Point mutations in a minibinder against an RTX toxin-activating lysine-acyltransferase

The target, from unclassified Roseateles and possibly a single domain of the enzyme, has the sequence: MKGEADVNHRRANEDIGAMVRFAGARPSHGGTSLARFSHALSFAHGLGQTKVFYNGFGQCTGFVVWALLVPDVERRVIRTKRLELHDFEWNEGDSLWIIDFLTRPGSLRPALEYMRDELFKDYRTVSYGRNRNGELVFKRAGRDSKSAFWSSAGDPSREGT

The starting minibinder, 74 residues long, has the sequence: SEEIEDVGGAAWFFFGLAIQPILGLPDPEEKKRLVRITYEEVLEEAKEAGASEEALEALESLFEEVLEEIEAES

This is the structural model for those sequences.
């Protein structure tokens, strides 16, 4: 076990800073303060529910942030069409939801492969909110071997549950 | 009537996921540019992975839908 507390602390500060810089290049809800957004990222990072991708030069090439929802929270999110979580809701359950995902051009494949094959390998579904004309539309992908994006087929007619 | 779409394993699922941060940008021309870059990357990956013709058509259809959505917002 690598128990380097200084290395872990420095990595945590670098991770949060990298995510904030990438998020800062985009508007978030047209007025969400940097402080509120930074809190959410720092909170998720403390739960171990972020992953920042770095190239060989130590530069951030992307990140992913996720939550693990219980059915009640999931139903509220779907009903309200608002992916807004109280701090205690981020890790109450087992339903995997991607909250934020960003990569540089050219870095998408390594991130997706890692998410599919390592980070989320034990989850049967992955969900996210797609913005469609200002309204969230929710998508979910089943993880069975025949329908996984990078593992067996890219045919929509062969979807798993 | 469906509250959530249950789709899996398709190239277009991951394309849709990857563009969500882009769709929050204020400039429609920048949105379209970045969406196209993302589409081209996913398309290349899907072809390398041996995606079926139907999967590539579904991906292209979603890409065109997204471009139309961006135009409708502007």

The site combines a hydrophobic surface (target I98, F101, L108, L112, V126, Y128 and F149) with a basic rim (R109, R130, R132, K139 and R140). The binder's N-terminal loop pairs backbone to backbone with target F138 and R140. Its first helix lays F13, F14, L17 and A18 on the hydrophobic surface, while glutamates on its second and third helices reach the rim. All structures and binding changes described here come from computation, not from laboratory measurement.

Under D6→E and A49→S, the mutations of the first candidate, predicted affinity for the target goes up. In the binder's N-terminal loop, D6 only grazes target R140, whereas the longer E6 packs against it. Position 49, in the second helix, has no stable target contact as either residue. The extra reach of glutamate is a plausible cause, but the two mutations are not tested separately. Both are carried forward.

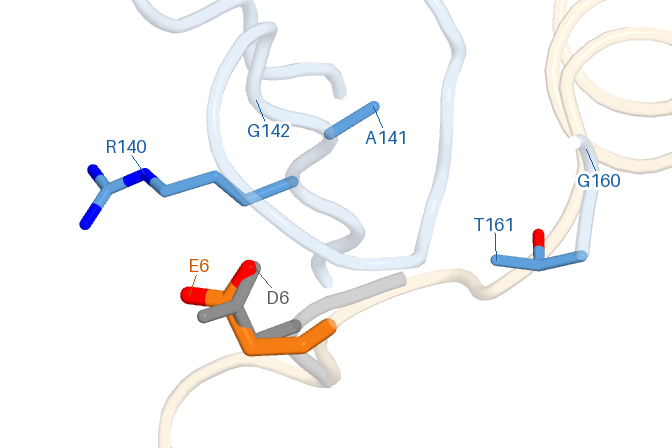
D6→E near target R140 and A141, with the old side chain in gray, the new one in orange and target residues in blue. In every panel, a dashed line is a polar contact in that particular model; the text counts only contacts that most of the models share.

G16→D is predicted to make the binder stick to the target much more tightly. G16, in the first helix, scarcely reaches target Y128. D16 hydrogen-bonds to Y128 and forms a salt bridge with target R130, so a carboxylate appears to fill an unused polar position. Binder F13 and Q20 give up some contacts, including hydrogen bonds, but A10 now packs on target W150, and F14 on M115 and V126. This candidate becomes the best design so far.

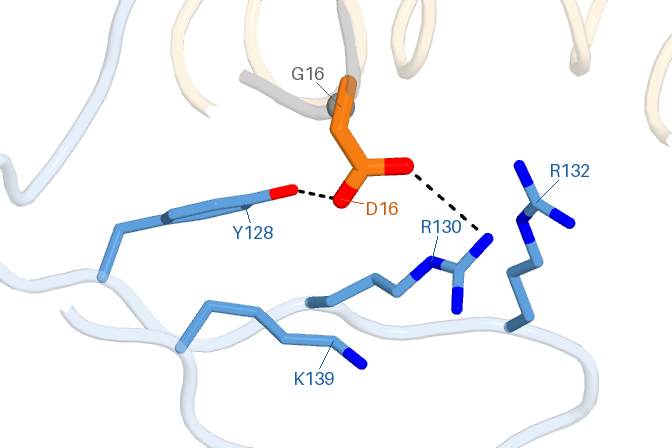
G16→D with target Y128, R130, R132 and K139.

With F13→Y, the modelled complex seems far more loosely bound. Binder F13, in the first helix, lies against target V126, S127, Y128, K139, R140 and A141. Y13 picks up W150 but loses S127, K139 and R140, and neighboring F14 leaves target V126. The pocket probably cannot accommodate the added hydroxyl without moving the ring. F13 is retained.

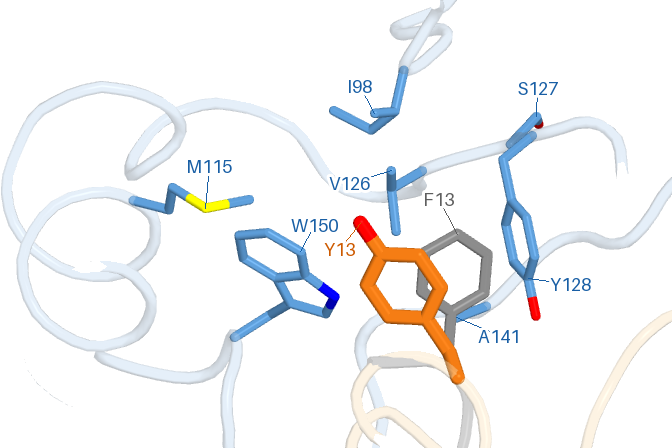
F13→Y with target V126, S127, Y128, A141 and W150.

For the A10→G candidate, the predicted verdict is an impaired binder. A10, in the first helix, packs on target F149 and W150, while glycine keeps only a marginal contact with F149. The binder shifts and, despite new contacts elsewhere, its F13 leaves target S127, K139 and R140. The methyl group likely helps to seat the helix, and glycine also favors helical structure less. The mutation is dropped.

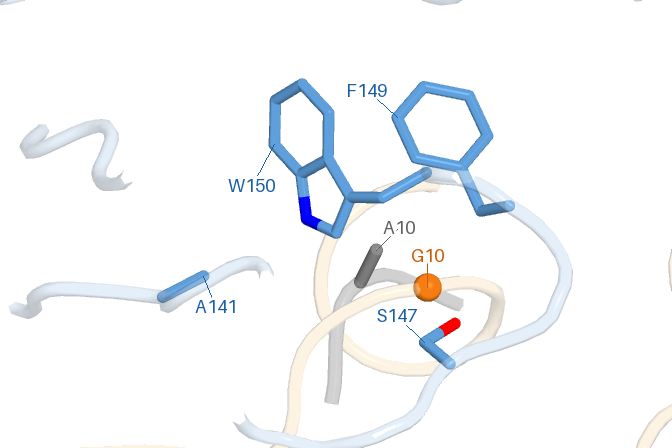
A10→G with target A141, S147, F149 and W150.

It would seem that A51→D leaves predicted affinity much lower. A51, in the loop after the binder's second helix, brushes target S147, and D51 has no consistent partner. Binder F13 again loses target S127, K139 and R140. The local contacts do not explain so large an effect, and A51 stays.

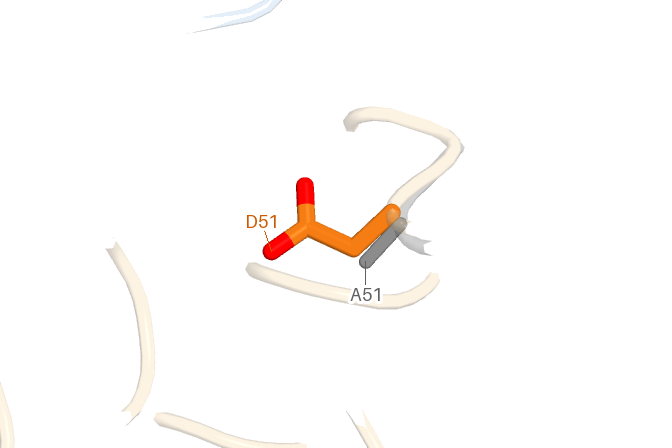
A51→D, with the old binder laid onto the new pose and no target residue close enough to draw.

Under E41→S, computed affinity goes down sharply. From the binder's second helix, E41 packs on target G106, L108 and R109 and hydrogen-bonds to the backbone of all three. This resembles a carboxylate capping the exposed amides at the start of a helix, a role for which serine is probably too short. The candidate cannot be placed reliably on the target and is set aside.

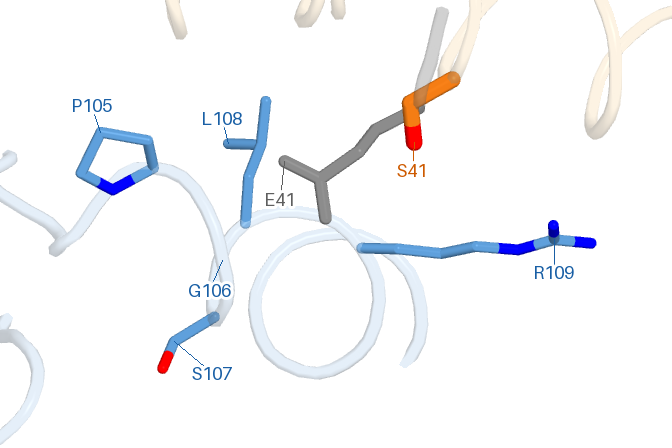
E41→S with target P105, G106, S107, L108 and R109.

Put simply, E3→V is expected to make the binder stick less tightly. At this position in its N-terminal loop, both residues make only glancing contact with target I78 and F138. Removing a negative charge near a basic surface may matter, but the contacts offer no explanation. E3 is kept.

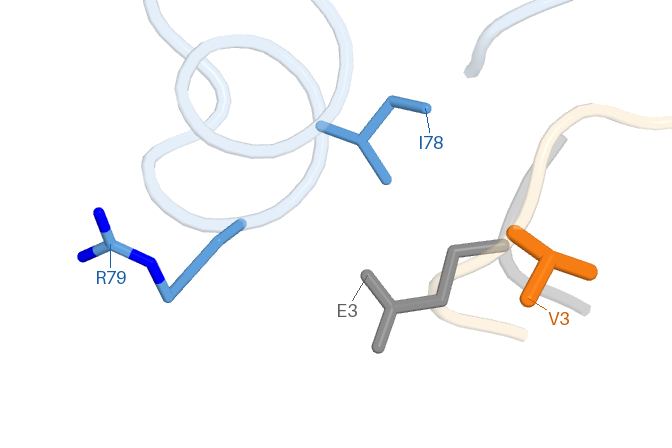
E3→V with target I78 and R79.

With I4→W and S49→W, the predicted complex seems much more loosely bound. In the binder's N-terminal loop, I4 packs on target I78, W97, F138, K139 and R140, and W4 retains only the last three. S49 by now rests on target F149, and W49 adds no further partner. Binder A10, F13 and F14 also lose contacts. Either indole could be too bulky for its position, and neither is adopted.

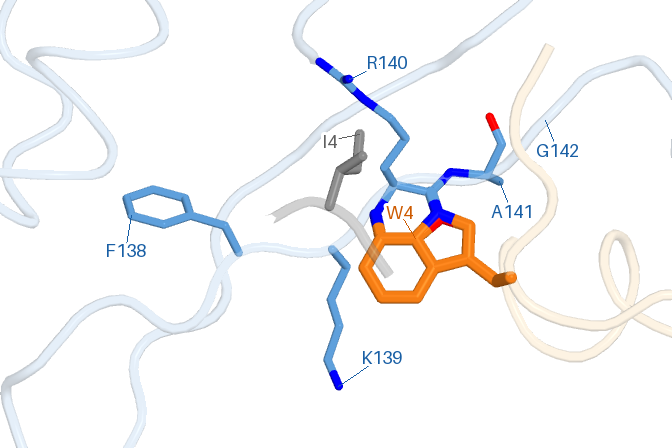
I4→W with target F138, K139 and R140, the old binder laid onto the new pose.

The candidate with A10→R and E44→K is predicted to be a severely impaired binder. Its placement is too uncertain to assign contacts. Arginine replaces the small binder residue tucked against target F149 and W150, and lysine replaces a second-helix glutamate that forms a salt bridge with target R109. Crowding and charge repulsion are both plausible, but cannot be told apart here. The pair is discarded.

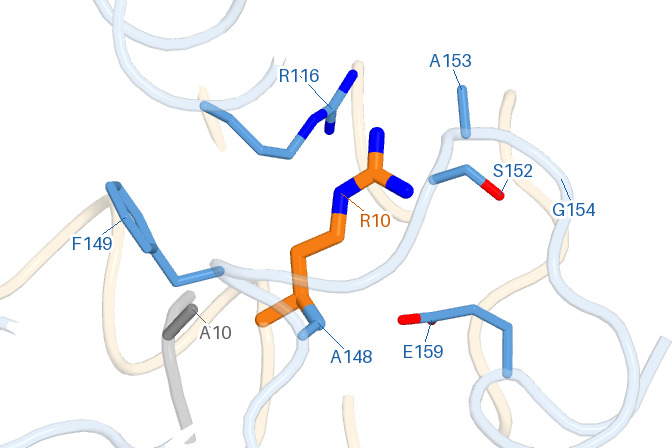
A10→R with target R116, A148 and F149.

It would seem that V42→I together with L62→F leaves modelled affinity far lower. In the binder's second helix, I42 packs on target L108 and L112, which valine hardly reaches. In the third, F62 meets target R130, whereas leucine has no lasting contact. Yet binder F13 loses target S127, K139 and R140, suggesting that added bulk at one or both positions unseats the first helix. The best design so far is unchanged.

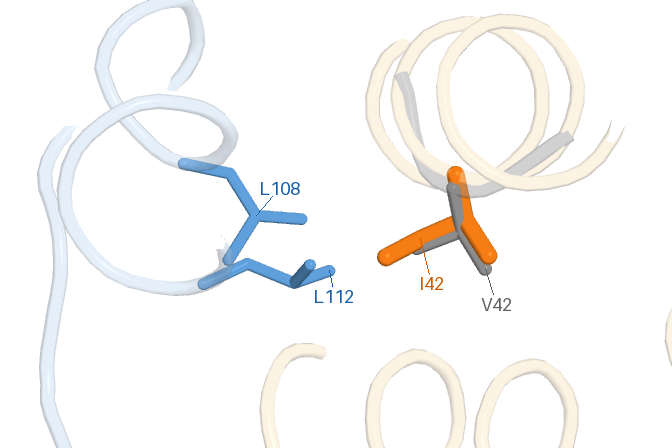
V42→I with target L108 and L112.

Under E41→Y, predicted affinity falls steeply. No dependable binding arrangement emerges. Tyrosine has the length that serine lacks, but its bulky, neutral ring presumably cannot reproduce the hydrogen bonds from binder E41 to the backbone of target G106, L108 and R109. Glutamate stays.

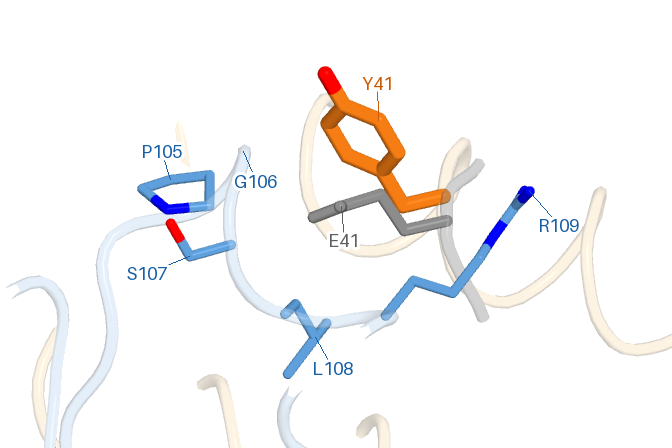
E41→Y with target P105, G106, S107, L108 and R109.

L25→M with E41→V is predicted to make the binder stick far less tightly. L25, in the loop after the binder's first helix, packs on target P27, but the new contacts are unknown because the candidate has no reliable placement. The valine side chain cannot form hydrogen bonds, and the earlier substitutions at position 41 suggest that losing E41 would be enough to explain the result. The effect of M25 remains open, and neither mutation is kept.

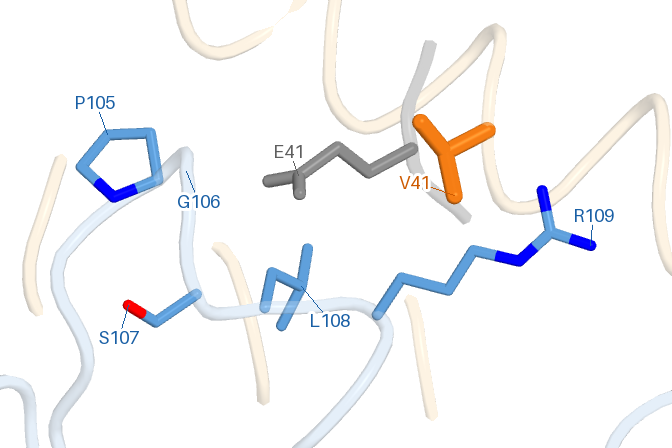
E41→V with target P105, G106, S107, L108 and R109.

With F14→D, the computed complex seems far more loosely bound. Binder F14, in the first helix, sits among target I98, L112, M115, V126 and W150, and D14 keeps only L112. The binder shifts, and its A10 and F13 lose contacts too. Aspartate suits position 16 beside an arginine, but here it probably leaves a cavity and puts a charge in nonpolar surroundings. F14 is retained.

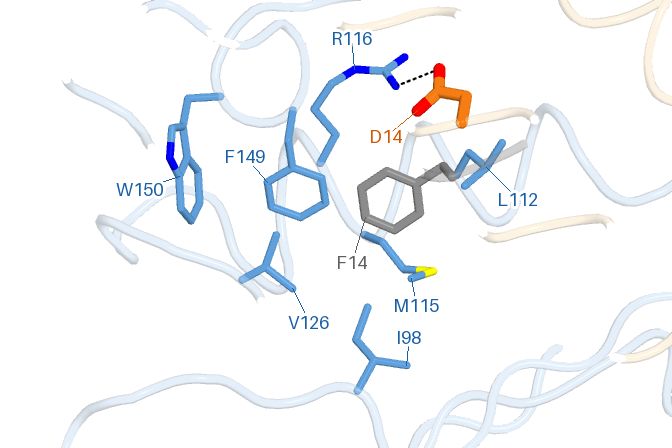
F14→D with target I98, L112, M115, V126 and W150.

For G8→A, the predicted verdict is an improved binder. Neither residue, in the loop just before the binder's first helix, contacts the target consistently. Elsewhere, binder E6 renews its packing on target R140, and D16 gains a backbone hydrogen bond with target Y128. The benefit is probably indirect, with alanine restraining a flexible backbone. This candidate becomes the best design so far.

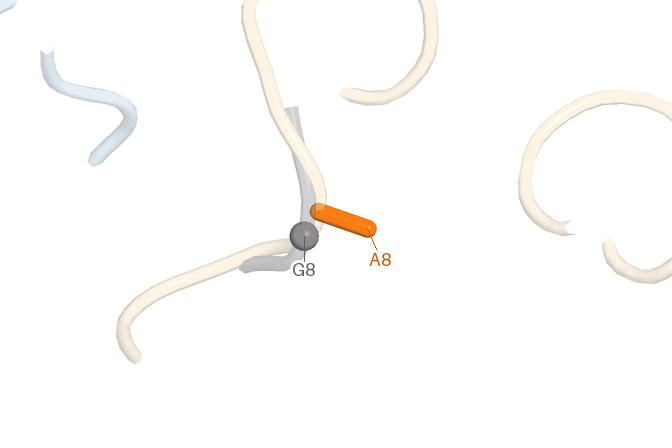
G8→A, with no target residue close enough to draw.

It would seem that E48→D leaves predicted affinity about where it was. Both residues form a salt bridge from the binder's second helix to target R109. The shorter aspartate avoids a close approach to the like-charged target E113, without evident benefit. Either acid appears to serve, and E48 remains.

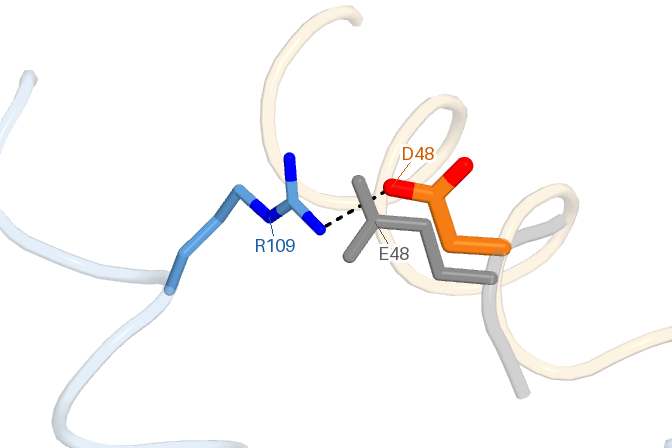
E48→D with target R109.

Under L23→F, modelled affinity holds roughly steady. Binder L23, late in the first helix, just reaches target R132, and F23 packs against it. This peripheral contact seems to contribute little, and the mutation is not carried forward.

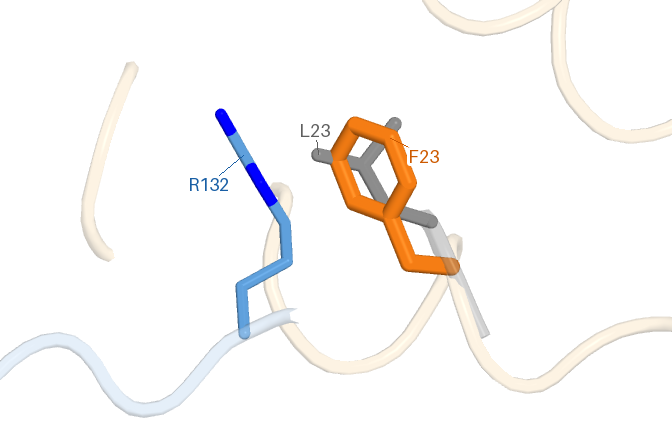
L23→F with target R132.

Put simply, E2→S with F13→Y is expected to make the binder stick much less tightly. In its N-terminal loop, E2 packs on target R79, whereas S2 only skims I78. Y13 keeps just Y128 and K139 of the target residues around F13, and binder F14 again leaves target V126. Because F13→Y is strongly unfavorable alone, it probably accounts for much of the loss, leaving the role of S2 unresolved. Both mutations are dropped.

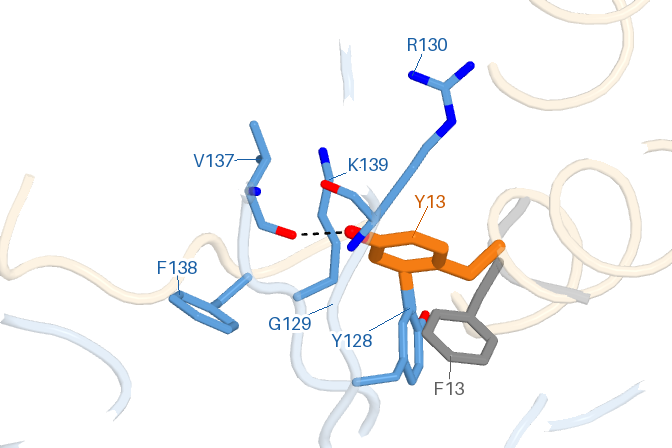
F13→Y with target Y128, R130, F138 and K139, the old binder laid onto the new pose.

The best design overall carries D6→E, G8→A, G16→D and A49→S. It is predicted to bind far better than the starting design, and its interface is modelled with confidence. Its sequence is: SEEIEEVAGAAWFFFDLAIQPILGLPDPEEKKRLVRITYEEVLEEAKESGASEEALEALESLFEEVLEEIEAES

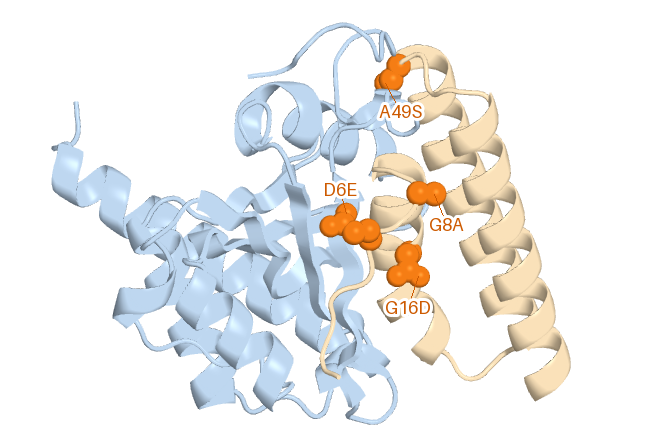
The final complex, with the target in pale blue, the binder in pale orange and side chains that differ from the start as orange spheres.

The predictions favor a binder with a closely fitted hydrophobic first helix and acidic side chains around it. The core calls for phenylalanine at binder positions 13 and 14, with alanine at 10 against target F149 and W150. L17, A18 and the N-terminal backbone pairing with target F138 and R140 also carry the interface, although their importance is not tested directly. The preferred polar anchors are binder D16, facing target Y128 and R130, and E41, facing the backbone of target G106, L108 and R109. Position 48 accepts either acid, and 23 accepts leucine or phenylalanine. Alanine is favored at 8 and 51 and glutamate at 3, while E6 and S49 are supported only as a pair.

The predictions argue against a hydroxyl on the ring at 13, aspartate at 14 or 51, glycine at 10 and replacement of E41. Paired mutations also caution against added bulk at 4 and 49 or at 42 and 62, and against positive charge at 10 and 44. New contacts appear to be worth little if they come at the cost of the fit of binder F13 and F14.